Student: The target is a chemotaxis signal transduction protein, with this sequence: MLLLTFRVAHDLYAVAAERVVEVVPRIELRPIPHAPESLAGLFNYRGKAVPVIDLGVLLGSTPCLERLHTRVILVDEPGGRGERLIGLVAENVSDVIMVKQEQVVLAAMNMEQAPYLGTVVRTEMGLVQVISVDKVLPKSLREGIFGPPSEAP

The starting design is a 70-residue minibinder: MDEELEKQIEKAPELFLKVHIHSDEDEISKPMKFYSKDGKVYLFELTVYKEGGEFKPKARLLRVYPESEQ

This is the structural model for those sequences.
Amino acid sequence: MLLLTFRVAHDLYAVAAERVVEVVPRIELRPIPHAPESLAGLFNYRGKAVPVIDLGVLLGSTPCLERLHTRVILVDEPGGRGERLIGLVAENVSDVIMVKQEQVVLAAMNMEQAPYLGTVVRTEMGLVQVISVDKVLPKSLREGIFGPPSEAP
Amino acid sequence: MDEELEKQIEKAPELFLKVHIHSDEDEISKPMKFYSKDGKVYLFELTVYKEGGEFKPKARLLRVYPESEQ
């Protein structure tokens, strides 16, 4: 599987490369009153409101938005086909890698408190935690922002 | 080479471009291994380079070898 790797604090994470629409260096966010702390705000991307998750906050660390080399990874929500985007704030985007099944050292555990934690893979850079982009935003909040998932034609 | 691997090889330079399009460097290259189902490794050089004021991706096949050779 092809992965985009990035750092949050000092640890390596990844998302499936097929979900990545764009990587941008800086954004201005509109705060969302009463949102979870990990939901940093809304980004206006080409006229579309994009919810932005700070992965530093989501993963129980310090906010990535305060870091000098912060990047925002724009990812496609499942079934969105570029119409429903989510922003993931990471400290640094480091690499694009190809991983094999044999590199999986921990399967996704489907923890209720952290459902976005996918498989852990061993790479030449160390252990990489894959993030499930479809689980970083709670369903009720996702539906409140985007509406119900559209049916694919 | 299988279809899934071909698609990944096609996609990787574009993703590498997305990662580096805001870089201050004029050219960035890295080697990347792609693992086929037939047990072969396709070693590519991925490059993002600036031409005419625009960043462009390319990929160059360096080597194909059996995975056991690593």

All structures and binding outcomes here are computational estimates, and none has been measured.

What happens when the binder changes from A to Y at position 12?

Tutor: That is a predicted loss, so the starting design remains the current lead. A12, in the binder's first helix, rests against target L2. With tyrosine there, the binder cannot be placed reliably on the target. A large ring may not fit where a methyl group does.

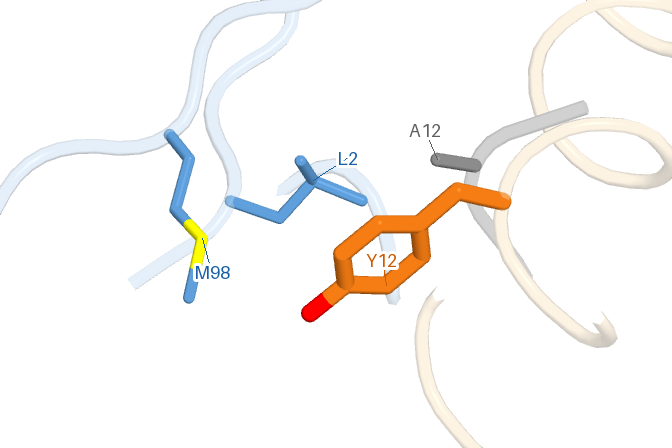
A to Y at position 12 near target L2 and M98, with the old side chain in gray, the new one in orange and target residues in blue. Each close-up shows one of several predicted models, with close polar atoms joined by dashes; the text follows the consensus of the predictions, so the two can differ.

Student: What about K to W at position 33 with F to N at position 34?

Tutor: The pair scores below the current lead. In the binder's first strand, K33 grazes target M98 and E124, while F34 lies against M98. The variant has no dependable bound arrangement. Losing a positive charge near a glutamate could matter, as could trading a hydrophobic ring for a polar amide, but this step cannot separate them.

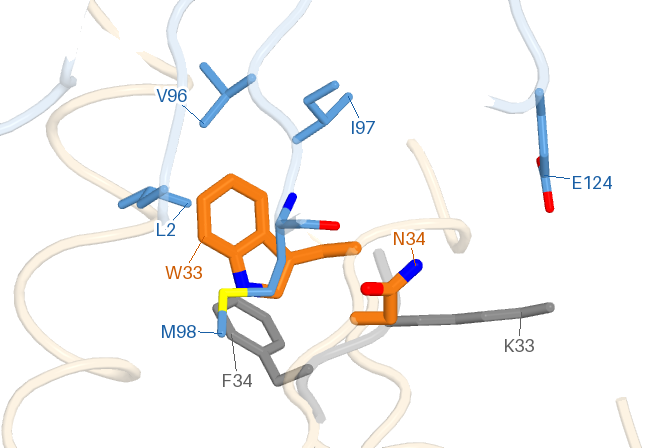
K to W at position 33 and F to N at position 34, overlaid on the earlier design's pose, with target L2, V96, I97, M98 and E124.

Student: And L to Y at position 5?

Tutor: Predicted binding is improved, and this becomes the current lead. Binder L5, in the first helix, only brushes target M98, and tyrosine makes no lasting target contact. Elsewhere, binder Q8 meets target L2, and target V23 gains a backbone hydrogen bond with binder K18 and a contact with binder V19. Binder K30 loses its hydrogen bond to the backbone of target V96, and binder M32 leaves target M98. Any benefit appears indirect.

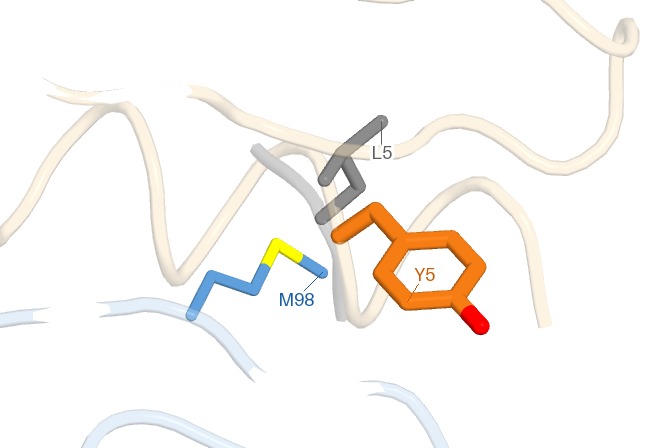
L to Y at position 5, shown with target M98.

Student: With Y5 in place, what does L to F at position 15 do?

Tutor: It reduces predicted binding. L15, on the binder helix, nestles against target A17 and V96. Phenylalanine keeps A17 and reaches target L2 and E18 but gives up V96, while binder Y35 comes off target M98. Both side chains are hydrophobic, so leucine's smaller, branched shape may simply fit better.

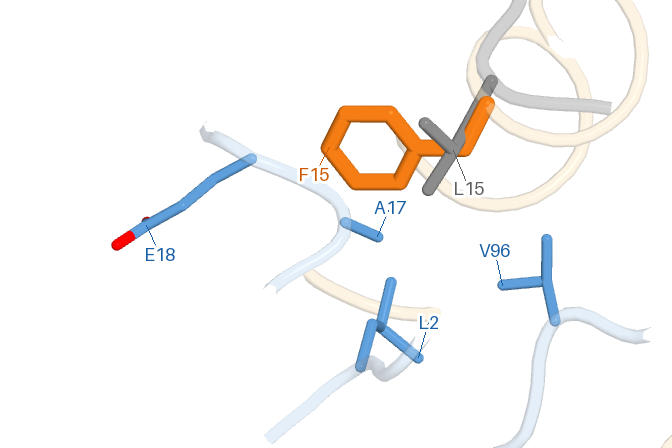
L to F at position 15 among target L2, A17, E18 and V96.

Student: How does K to R at position 18 fare?

Tutor: Predicted binding is essentially unchanged, and the current lead keeps K18. Both residues lie against target V21 and form a backbone-to-backbone hydrogen bond with target V23, which needs no particular side chain. Arginine adds a hydrogen bond to the backbone of target V20, with no evident benefit.

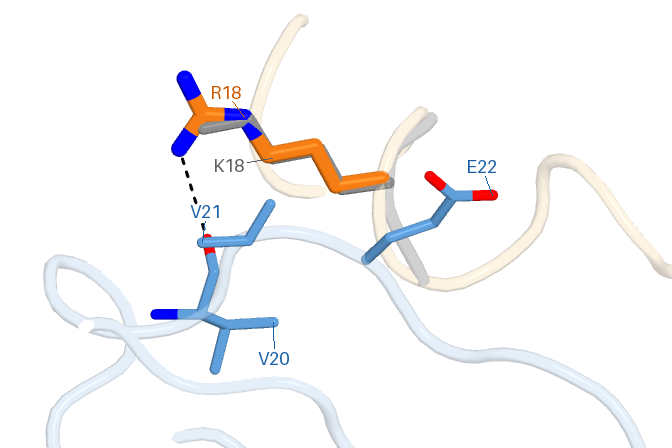
K to R at position 18 beside target V20, V21 and E22.

Student: What comes of H to F at position 22?

Tutor: A predicted loss. H22, in a binder loop, touches target E22, V24 and P25 and hydrogen bonds to that glutamate. Phenylalanine retains only V24 and P25, suggesting that histidine's polar ring nitrogens matter. Amid other shifts, binder K18 and V19 lose their links to target V23, and binder K33 loses a salt bridge with target E124.

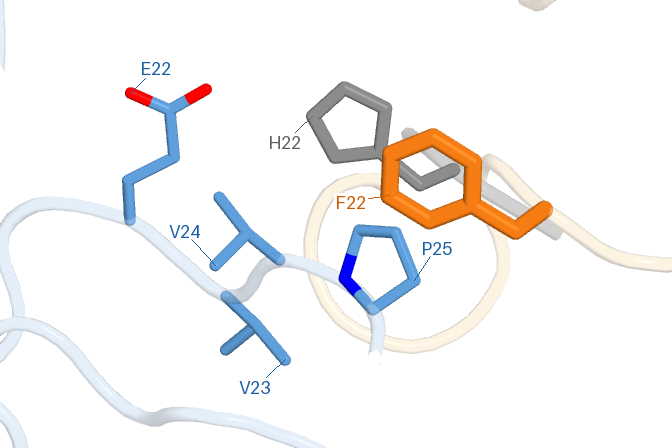
H to F at position 22 with target E22, V23, V24 and P25.

Student: How about K to P at position 30 plus E to P at position 67?

Tutor: That scores far below the current lead. Binder K30, in the first strand, forms a salt bridge with target D95. Binder E67, in a loop, forms one with target K100, though it also sits near the like-charged target E102. The variant has no reliable placement. The prolines remove both charges and constrain the backbone, and either effect could contribute.

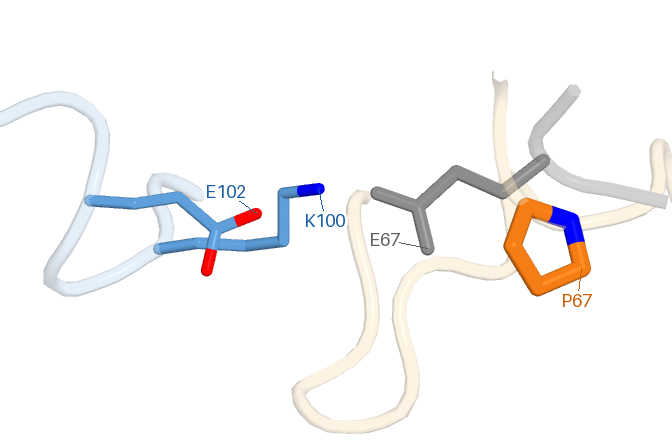
E to P at position 67, overlaid on the earlier design's pose, with target K100 and E102.

Student: And V to I at position 19 with I to P at position 21?

Tutor: Predicted binding is greatly reduced. V19, on the binder helix, fits against target L4 and V23, and I21, in the following loop, leans on target E22. Afterward, the bound arrangement is uncertain. Isoleucine might crowd a snug hydrophobic site, or proline might distort the loop.

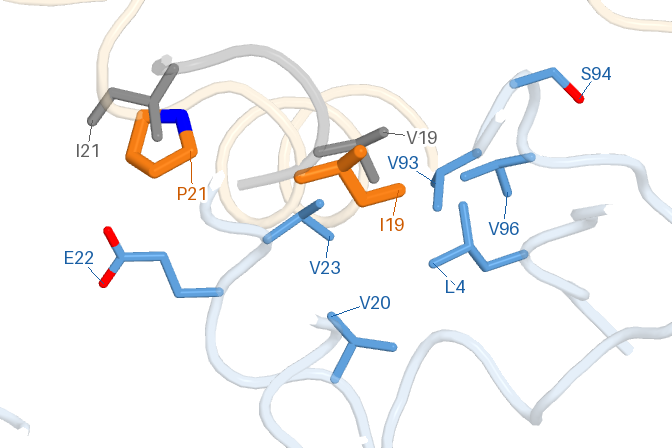
V to I at position 19 and I to P at position 21, with target residues including L4, E22, V23 and V93.

Student: What happens with H to K at position 20 and K to L at position 30?

Tutor: This step brings a large predicted loss. Binder H20, at the helix end, touches target S94 and hydrogen bonds to its backbone, while binder K30 pairs with target D95. No trustworthy complex emerges for the variant. Leucine cannot make a salt bridge, and lysine may not reproduce histidine's geometry, so either mutation could be responsible.

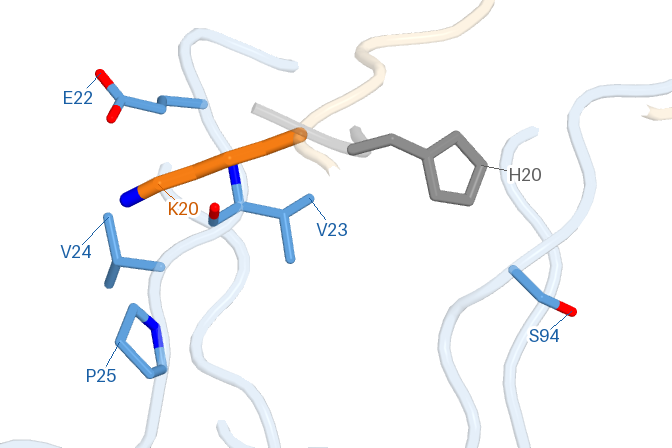
H to K at position 20, overlaid on the earlier design's pose, with target S94 and E22 through P25.

Student: What about K to R at position 30 with M to V at position 32?

Tutor: Together they score above the current lead, and both are carried forward alongside Y5. Binder R30 preserves the salt bridge with target D95. On the same strand, M32 lies against target V96 and I97, whereas the smaller valine just grazes V96. Arginine's broad charged group suits aspartate, and valine generally favors strands, but the contacts show no clear cause, and neither mutation can take the credit alone.

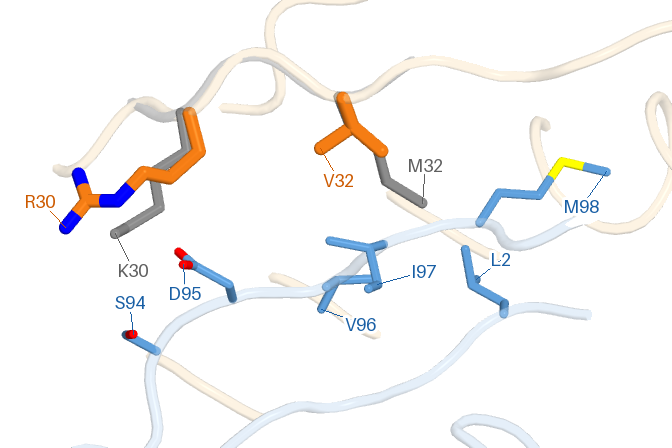
K to R at position 30 and M to V at position 32, with target L2 and S94 through M98.

Student: From there, what do I to H at position 21 and Y to Q at position 35 do?

Tutor: They reduce predicted binding. Binder H21 keeps isoleucine's contact with target E22 and adds a hydrogen bond. Y35, on the binder strand, spans target M98 and K100; glutamine hydrogen bonds to K100 but leaves M98. Among other shifts, binder E67 loses its salt bridge with K100. The new hydrogen bonds apparently fail to repay what is lost.

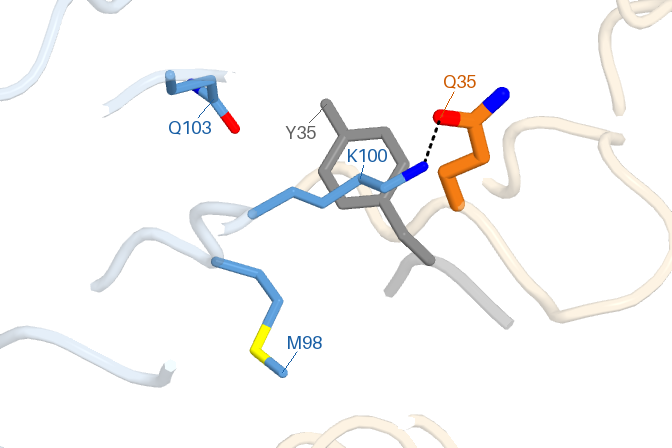
Y to Q at position 35 near target M98, K100 and Q103.

Student: And I to L at position 21 with F to L at position 34?

Tutor: The variant scores below the current lead. Binder L21 makes only glancing contact with target E22, where isoleucine sits firmly. Binder L34 still meets target M98, as phenylalanine does, and binder K18 gains a hydrogen bond to the backbone of target V20. Shape may matter beyond hydrophobicity at one or both mutated positions.

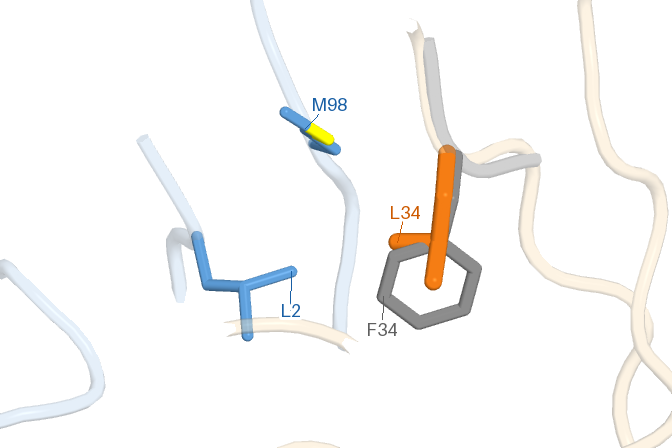
F to L at position 34 beside target L2 and M98.

Student: How do Y to L at position 35 and E to V at position 67 fare?

Tutor: Predicted binding falls sharply. In the current lead, target K100 is held by both binder Y35, which also covers target M98, and the salt bridge from binder E67. The variant cannot be positioned with confidence. Removing the ring and the charge together plausibly undoes this patch.

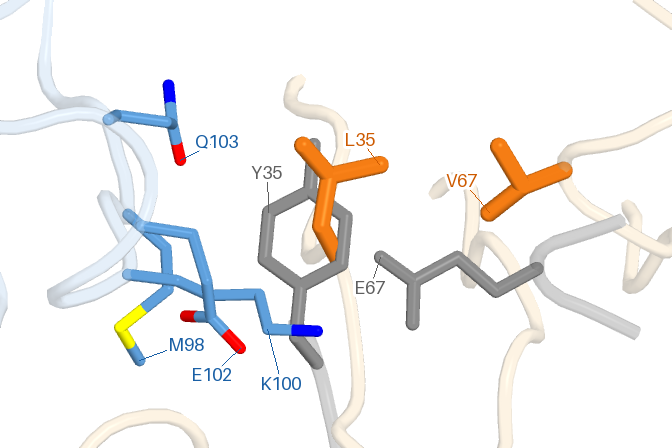
Y to L at position 35 and E to V at position 67, with target M98, K100, E102 and Q103.

Student: What does Y to E at position 5 do?

Tutor: It gives a predicted loss. Neither residue touches the target consistently, so direct contacts don't explain it. Among the changes elsewhere, binder Q8 leaves target L2, and binder Y35 trades its contact with target M98 for a hydrogen bond to target E124.

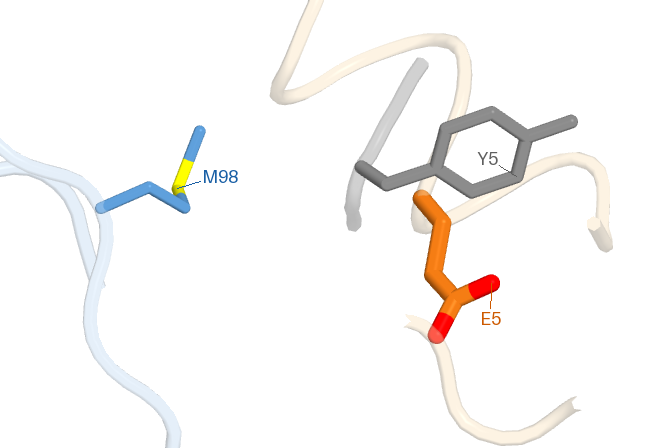
Y to E at position 5, shown with target M98.

Student: How about Y to D at position 35?

Tutor: It scores far below the current lead. Aspartate forms a salt bridge with target K100 but lacks tyrosine's contact with target M98, and binder E67 loses its own bridge to K100. The likely reading is that one ion pair merely replaces another while hydrophobic contact disappears. As a single mutation, this isolates the importance of position 35.

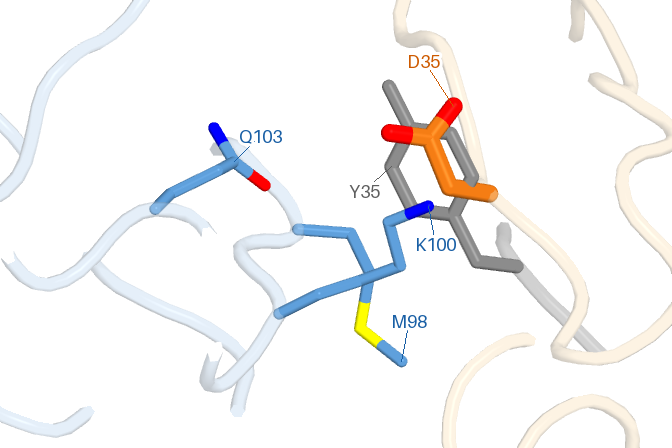
Y to D at position 35 near target M98, K100 and Q103.

Student: And Y to L at position 5?

Tutor: That is a predicted gain, making it the current lead. Binder Y5 has no stable target contact, while the restored leucine settles against target M98, a good hydrophobic match. The opposite mutation also scores as a gain earlier, when leucine only brushes M98. The preference may depend on having R30 and V32 in the binder, or it may partly reflect variation between predictions.

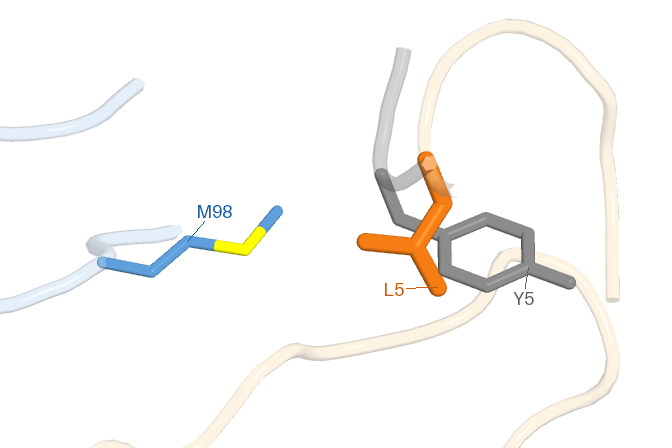
Y to L at position 5, shown with target M98.

Student: Which design comes out best overall?

Tutor: This one, which scores far above the start and has a confidently predicted interface: MDEELEKQIEKAPELFLKVHIHSDEDEISRPVKFYSKDGKVYLFELTVYKEGGEFKPKARLLRVYPESEQ

It differs from the start only by K to R at position 30 and M to V at position 32.

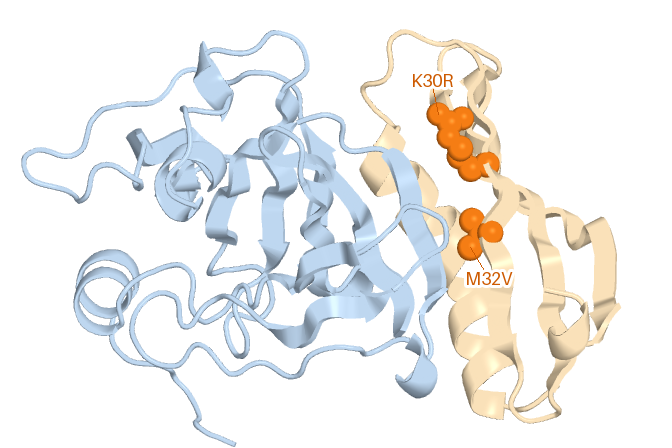
The whole final complex, with the target in pale blue, the binder in pale orange and the side chains that differ from the start as orange spheres.

Student: So what does this target want from a binder?

Tutor: The predictions favor hydrophobic cover for target M98, supplied by binder L5, F34 and Y35, with the tyrosine also reaching target K100. Along the binder helix, they favor modest aliphatic side chains: L15 against target A17 and V96, and V19 against target L4 and V23. Binder position 18 bonds to target V23 through its backbone and accepts lysine or arginine.

Polar contacts complete the modelled interface. Binder H20 hydrogen bonds to the backbone of target S94, and binder H22 to target E22, which binder I21 also touches. Binder R30, K33 and E67 supply opposite charges to target D95, E124 and K100, respectively, with R30 favored in combination with V32.

In the binder, the predictions argue against bulky rings at positions 12 and 15, a nonpolar ring at 22, and acidic residues at 5 or 35. They also disfavor introducing prolines at the interface or removing the paired charges, though that evidence comes only from combined mutations. An added hydrogen bond or salt bridge is no assurance of a predicted gain, especially when binder position 35 loses hold of target M98.